# A minibinder against a BTB/POZ domain protein

This site on a BTB/POZ domain containing protein from Rhynchospora pubera posed a problem of mixed chemistry. Its helices presented aromatic and aliphatic side chains, which favor burial, beside acids and arginines, which need water or polar partners. An 88-residue helical minibinder had to accommodate both.

Target sequence: MSSNILYQDLLVAANRYQLEGLKTLCEERLRRTISVDTVVSLLIVAGQHNWDYLKEECFEFIADRNNFEVAFRSEFDHLIRSYPSLMGELRQKVLSAN

Starting binder sequence: MSRAQRLILLVVMSPEIEELSRVYNRLEDKATPEEREQLKAAANQLFVELVAIIKRRAAAGETDEEISAAATDHINQFIAEIERRFGK

Computed backbone of the complex, before any changes:
């Protein structure tokens, strides 16, 4: 199990039990793992759990030039499955960035 | 964001991808485990193909409208193909 999955599970618990120190720790650890290999999966999970901080960090990573082409290459099936929950937010982020 | 990157995102947000999402989810719901892996691989290959279409045609001097039409036509061909291959 990757440390990314561990911190996701801990973040769920931190939010459920209102453990703000743990929440902040998990958010920063997950933010540091954002890469072309992880960003789509993390965005989907963050959208499902309404993790606003991590959603915004994922959107900023995707909107940075060159990142989304690589990130979407292996995860486009996830985007297709989750289209409504991702596209509305992504469209808003991309359009306002211009 | 480059012109090509903007066009890729606009194509991903197109009505054709919305239709693909509906078709993909319907087919995956009824698919065997092997068919789900094939659908996953095909969808990921589609993105690679869309990026290539957009970048090549932009380099050839085509307009945004021409490029978008080619990309959305490719999406529609893909929808028809997965309906044929995985339809029940």

All structures and binding changes were computed rather than measured, with each outcome reflecting a model's assessment of the predicted interface. At each step, a script mutated the best binder so far, called the parent sequence.

## The three contacting helices

The first step put tryptophan in place of Ser21 and tyrosine in place of Asn25, both in helix 2. Given these, the binder was predicted to bind far worse, and no reliable complex emerged. Ser21 had hydrogen-bonded to the backbone of target Ile80 while lying against Tyr83, a close fit that probably left little room for an indole.

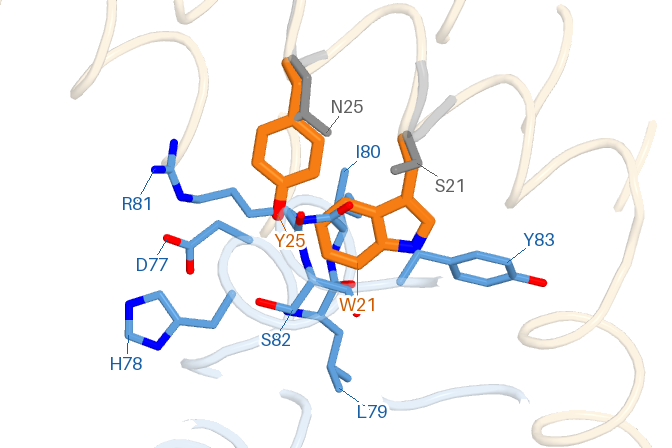
Tryptophan in place of Ser21 and tyrosine in place of Asn25, laid onto the parent's pose near target Ile80, Arg81 and Tyr83, with old side chains gray, new ones orange and target residues blue. The close-ups each come from a single predicted structure, whose polar contacts are dashed; the text follows the consensus of the predictions, so the two can differ.

Next came phenylalanine in place of Leu9, histidine in place of Asn25, arginine in place of Lys55 and aspartate in place of Ala58: likely on par with the parent sequence, which was retained. In helix 1, Phe9 added target Ile62, Phe72 and Leu90 to leucine's partners, Phe68 and Val94. His25 hydrogen-bonded to the target's Arg81 backbone, Arg55 preserved a salt bridge to target Glu69, and Asp58 made no lasting contact. Broader contact thus brought no net predicted gain.

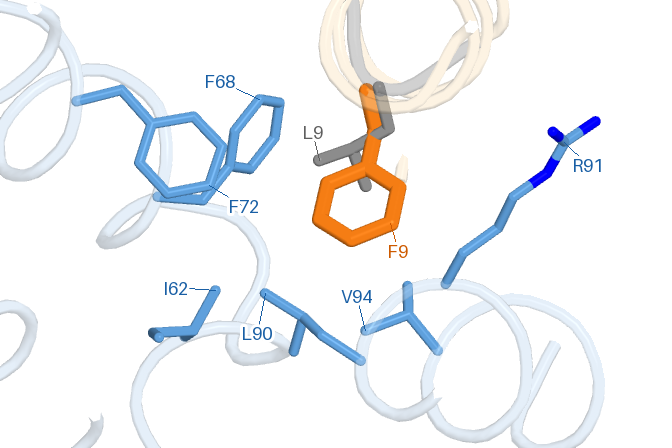
Phenylalanine in place of Leu9, among target Ile62, Phe68, Phe72, Leu90 and Val94.

For the variant with leucine in place of Phe47 and glycine in place of Lys55, expected binding was much weaker, and its placement uncertain. From helix 3, Phe47 had rested against target Glu69, Phe72, Arg73 and Phe76. Leucine offered less surface, while glycine removed the salt bridge and may have loosened the helix.

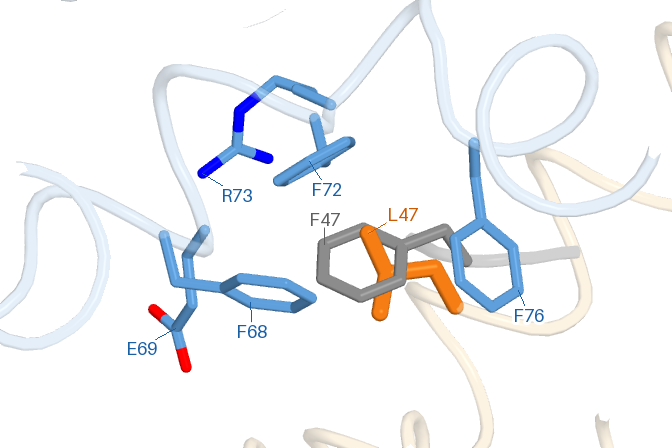
Leucine in place of Phe47, near target Phe72, Arg73 and Phe76.

Introduced together, isoleucine in place of Leu9, phenylalanine in place of Val12, tyrosine in place of Asn25 and histidine in place of Lys40 produced a predicted loss in binding. The complex was too uncertain to assign a cause, although a ring might have crowded the space Val12 filled against target Phe76 and Met87.

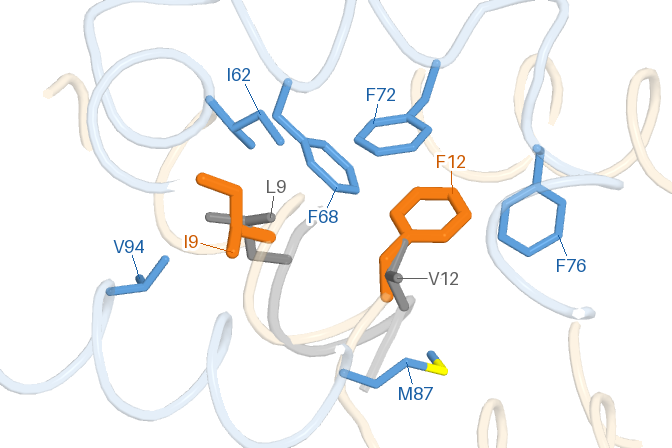
Isoleucine in place of Leu9 and phenylalanine in place of Val12, near target Phe68, Phe76 and Met87.

Given isoleucine in place of Val12, valine in place of Ile17, alanine in place of Lys30 and arginine in place of Lys55, the binder was predicted to bind no differently, and the parent sequence stood. Ile12 exchanged target Met87 for Phe72, Val17 left Tyr83 and only grazed Phe76, and Ala30 lay off the interface. Arg55 kept the salt bridge. New polar links from binder Asn25 and Asp29 to target Arg81 may have offset lost packing.

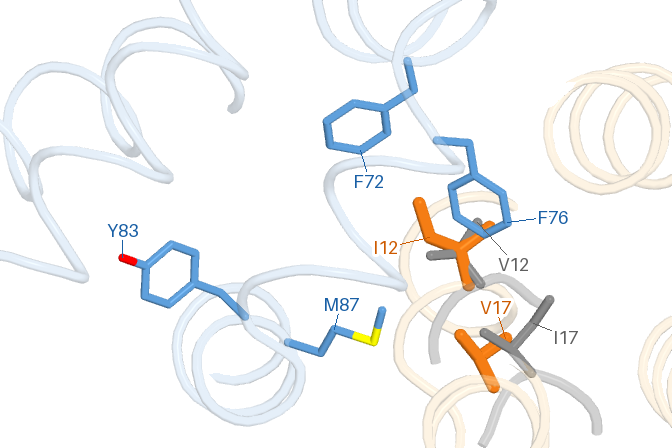
Isoleucine in place of Val12 and valine in place of Ile17, near target Phe72, Phe76 and Tyr83.

The following step brought glutamate in place of Met13 and aspartate in place of Val48: likely a poorer binder, with no dependable pose. Met13 had lain against target Met87 and Arg91, and Val48 against Arg73. Despite the nearby arginines, partly burying carboxylates may have cost more than charge pairing could repay.

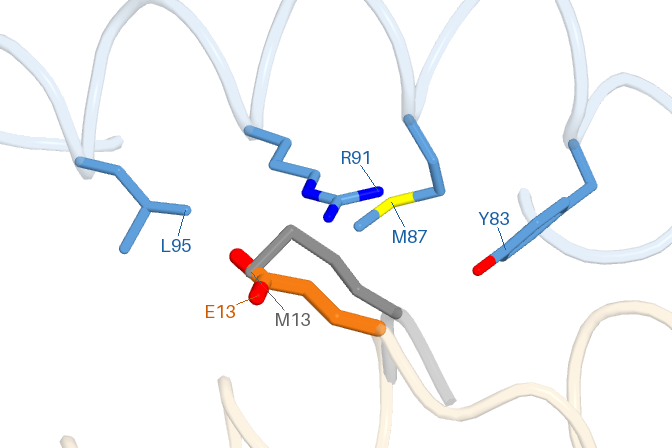
Glutamate in place of Met13, near target Tyr83, Met87 and Arg91.

## The surface around target Phe76 and Arg81

With aspartate in place of Asn25 and threonine in place of Asn44, binding was expected to be far weaker, and no clear complex formed in the model. Asn25 had scarcely met the target, whereas Asn44 had hydrogen-bonded to the backbone of target Phe76 and Asp77 and to the Asp77 side chain. Shorter, branched threonine probably could not reproduce that arrangement.

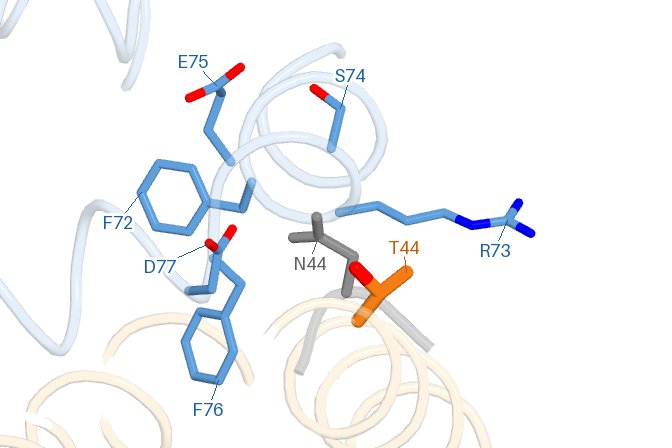
Threonine in place of Asn44, near target Ser74, Phe76 and Asp77.

Introducing tyrosine in place of Val12 and aspartate in place of Glu28 produced a large predicted loss and an unresolved pose. An aromatic ring at position 12 again seemed too bulky, though shortening Glu28 might also have broken its salt bridge to target Arg81.

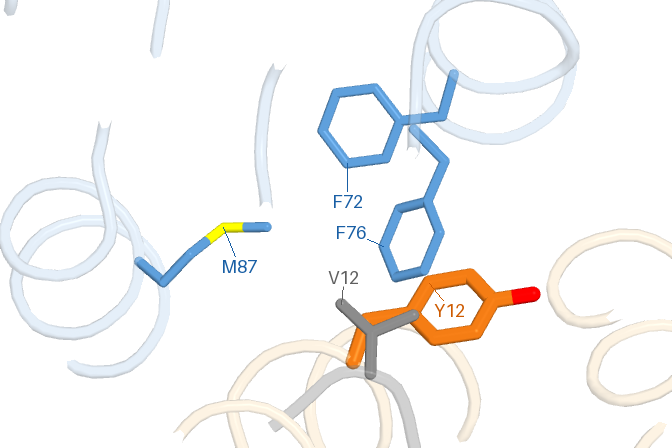
Tyrosine in place of Val12, near target Phe72, Phe76 and Met87.

Given valine in place of Asn25 and histidine in place of Lys55, the binder was expected to bind less well. Val25 gained packing against target Arg81, but the salt bridge to target Glu69 became a hydrogen bond. Histidine, shorter and mostly uncharged, was plausibly the weaker partner for that acid.

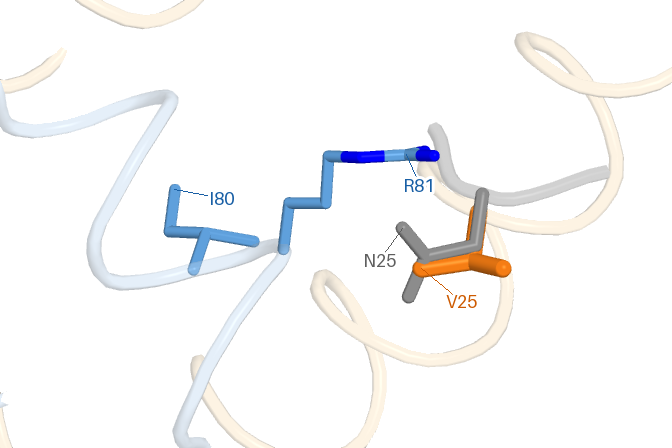
Valine in place of Asn25, beside target Ile80 and Arg81.

The next mutations, both in helix 2, were glutamate in place of Pro15 and tryptophan in place of Glu28: likely a better binder, which became the parent sequence. Trp28 gave up the salt bridge but still lay against target Arg81, and an indole can pair well with a guanidinium group. Glu15 made no steady contact but may have altered the adjoining turn. In helix 1, Gln5 and Arg6 gained hydrogen bonds to the backbone of target Arg65 and Val94, respectively, and the Leu10 backbone gained one to Arg91. Neither mutation could be credited alone.

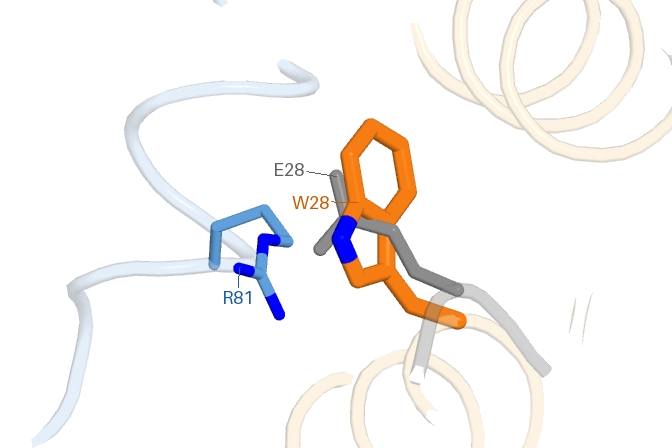
Tryptophan in place of Glu28, beside target Arg81.

## The flanks of target Asp77 and Val94

For methionine in place of Val12, glutamine in place of Asn25, serine in place of Lys40 and histidine in place of Asn44, expected binding was weaker than the new parent's. Met12 added target Phe72 and Ser40 hydrogen-bonded to Asp77, but Gln25 kept only a bond to the Arg81 backbone. His44 turned to the target's Arg73 backbone, abandoning the bonds to Phe76 and Asp77, a plausible source of the loss.

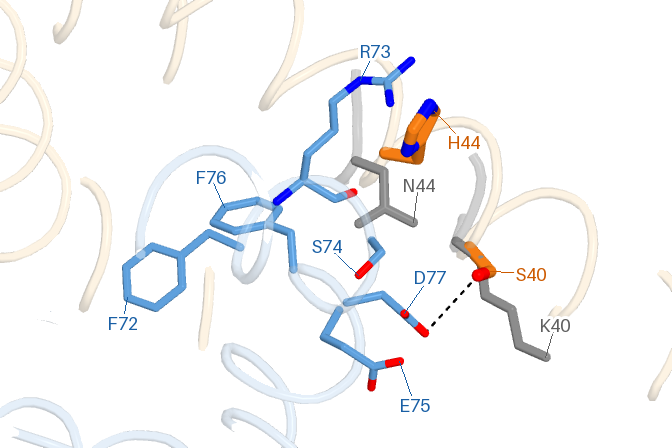
Histidine in place of Asn44 and serine in place of Lys40, near target Arg73, Phe76 and Asp77.

Introduced into the parent sequence, leucine in place of each of Ile8, Trp28 and Ala43, with arginine in place of Val48, produced a large predicted loss. Leu8 and Leu28 kept their target partners, Phe68 and Arg81, and Arg48 bonded to the Arg73 backbone, though beside a like charge. Leu43 reached beyond target Asp77 to Phe76 and Ile80, while binder Leu20 lost Ile80 and helix 1 lost hydrogen bonds. The added bulk may have displaced its neighbors.

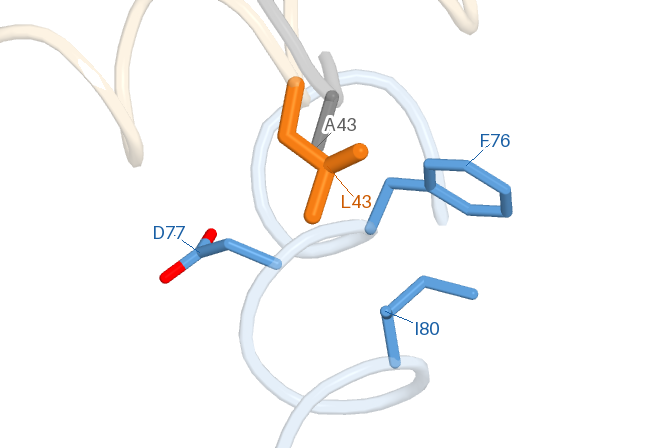
Leucine in place of Ala43, beside target Phe76, Asp77 and Ile80.

Given phenylalanine in place of Leu9 and valine in place of Ile17, the binder was predicted to bind worse. Phe9 added target Leu90 and Arg91, and Val17 moved from Phe76 to Tyr83, but binder Arg6 and Leu10 lost their hydrogen bonds. Both mutations had appeared in neutral variants earlier, so the cost may have come from their combination or from disturbing bonds that the older parent lacked.

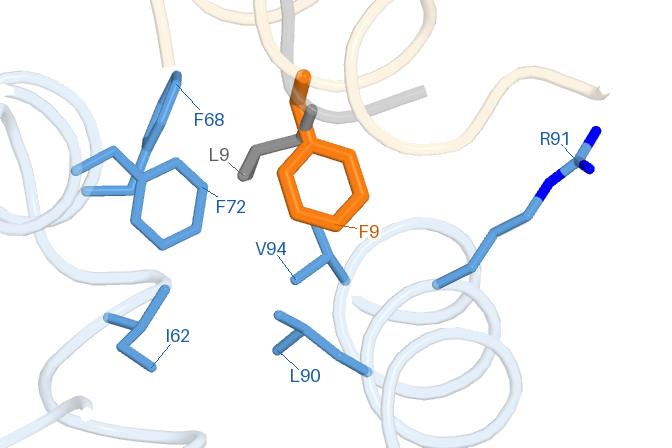
Phenylalanine in place of Leu9, near target Phe68, Leu90, Arg91 and Val94.

Then came tyrosine in place of Asn44 and leucine in place of Lys55: likely a much poorer binder, which the model could not place convincingly. Helix 3 gave up both the amide that bonded to target Asp77 and the charge that paired with Glu69, and either could have mattered.

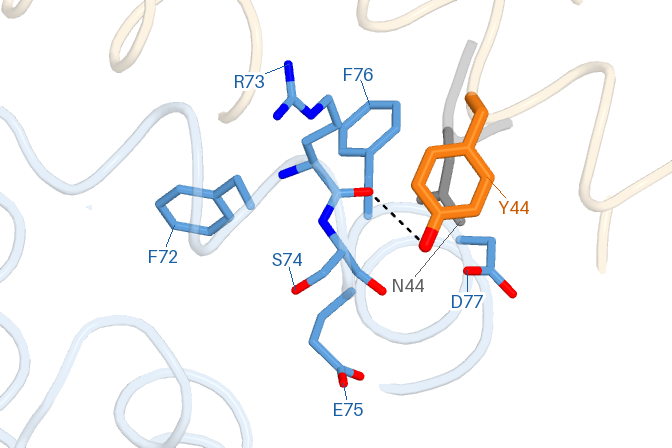
Tyrosine in place of Asn44, near target Ser74, Phe76 and Asp77.

For glutamate in place of Met1, threonine in place of both Leu9 and Val48, and tyrosine in place of Ser21, expected binding was far weaker, with no trustworthy pose. Polar groups replaced side chains that had covered target Ala63, Phe68, Val94 and Arg73, and a ring again occupied serine's narrow seat against Ile80. Both changes in character were plausible liabilities.

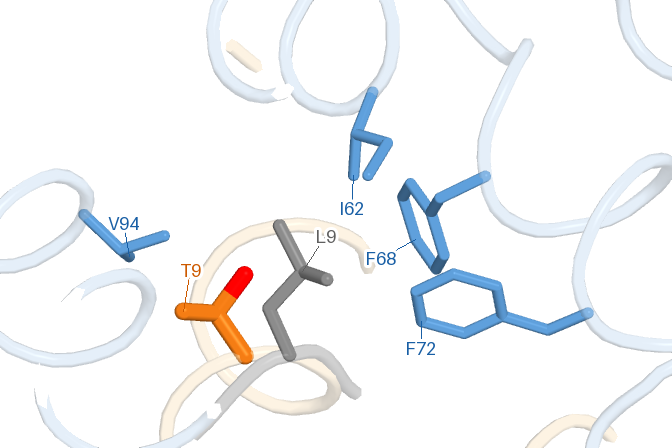
Threonine in place of Leu9, laid onto the parent's pose near target Phe68 and Val94.

## The edge along target Ile80, Tyr83 and Met87

Introducing leucine in place of Arg6, methionine in place of Leu9, glutamine in place of Met13 and tryptophan in place of Tyr24 produced a large predicted loss. Met9 added target Leu90 and Trp24 added Asp77, while Gln13 traded Leu90 for a backbone bond to Tyr83. However, Leu6 could not supply arginine's hydrogen bond to target Val94, and binder Met1 and Leu10 lost their hold on Ala63 and Arg91, suggesting a poorly seated helix 1.

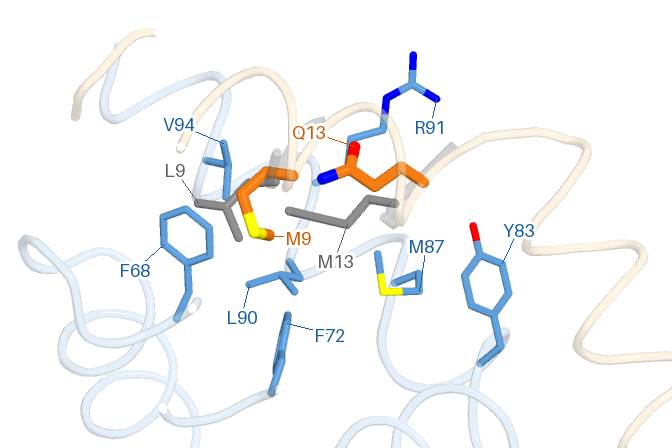
Glutamine in place of Met13 and methionine in place of Leu9, near target Phe68, Met87, Leu90 and Arg91.

Given glutamine in place of Ala43 and arginine in place of Lys55, the binder was expected to bind worse. Arg55 kept the salt bridge, as in earlier neutral variants. Gln43, like leucine before it, extended to target Phe76 and Ile80 while binder Leu20, Arg6 and Leu10 lost contacts. The repetition suggested that size at position 43 mattered more than polarity.

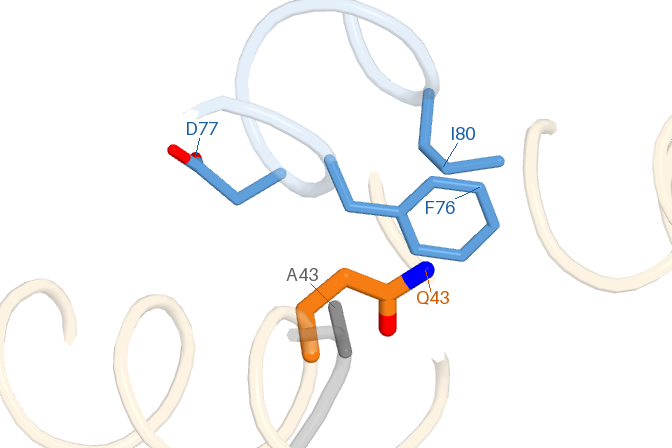
Glutamine in place of Ala43, beside target Phe76, Asp77 and Ile80.

Another step combined serine in place of Met13, valine in place of Ile17, valine in place of Ile54 and tyrosine in place of Phe86: likely a better binder, and it became the parent sequence. Ser13 left target Leu90 but stayed against Met87 and Arg91, and its backbone bonded to Tyr83. Val17 only brushed Phe76, while binder Val54 and Tyr86 had no steady target contact. Smaller side chains may have eased the fit, but the contacts did not explain the gain, since Gln13 had made the same bond.

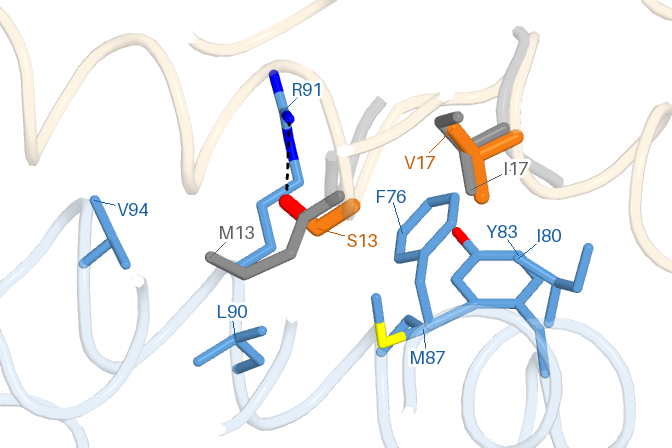
Serine in place of Met13 and valine in place of Ile17, near target Phe76, Tyr83, Met87 and Arg91.

For methionine in place of Gln5, threonine in place of Ser13, arginine in place of Glu18 and phenylalanine in place of Lys40, expected binding was much weaker, and the pose indeterminate. The original residues had met target Asn66 and Phe68, Met87 and Arg91, Tyr83, and Asp77, respectively. Replacing a cation beside Asp77 with a nonpolar ring was one possible cause among several.

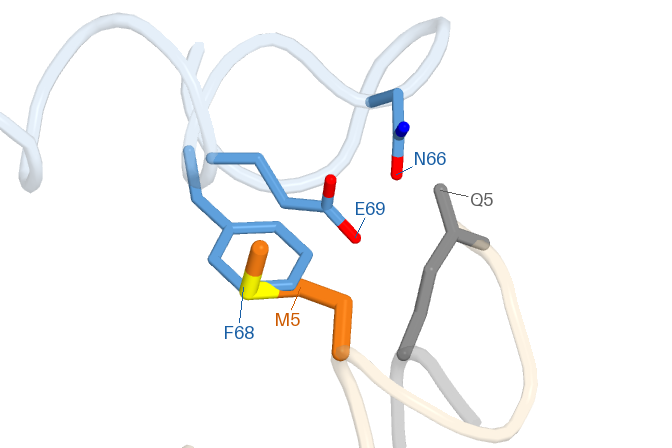
Methionine in place of Gln5, laid onto the parent's pose near target Asn66, Phe68 and Glu69.

## The interface as a whole

The best design carried Ser13, Glu15, Val17, Trp28, Val54 and Tyr86. It was predicted to bind far better than the starting binder, through a confidently modelled interface.

Final binder sequence: MSRAQRLILLVVSSEEVEELSRVYNRLWDKATPEEREQLKAAANQLFVELVAIVKRRAAAGETDEEISAAATDHINQFIAEIERRYGK

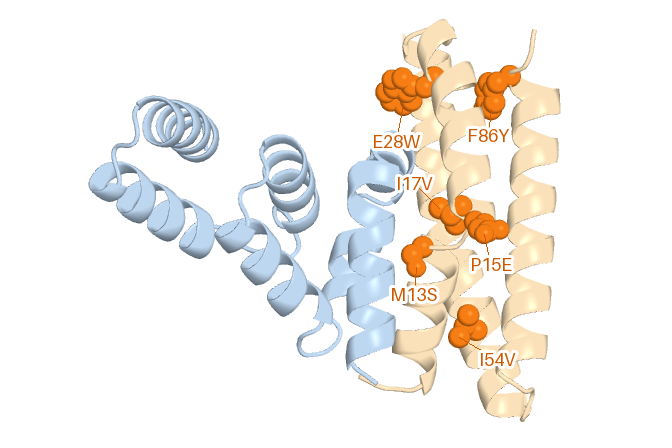
The final complex, with the target pale blue, the binder pale orange and side chains that differ from the start shown as orange spheres.

Because mutations always came in groups, individual preferences remained inferences. In helix 1, the predictions favored Leu9 against target Phe68 and Val94, a compact aliphatic residue at position 12 against Phe76, and serine at position 13, with Arg6 and the Leu10 backbone bonded to target Val94 and Arg91. In helix 2, they favored Leu20 and a small Ser21 against target Ile80, with Tyr24 and Trp28 beside Arg81. In helix 3, they favored the Phe47 ring against target Phe72 and Phe76, the Asn44 amide bonded around Asp77, and lysine or arginine at position 55 facing Glu69.

The predictions disfavored rings at binder positions 12 and 21, larger side chains at 43, polar or charged residues at 48, replacement of Asn44, and loss of the charge at 55. Extra packing was generally not favored when it came at the expense of existing hydrogen bonds.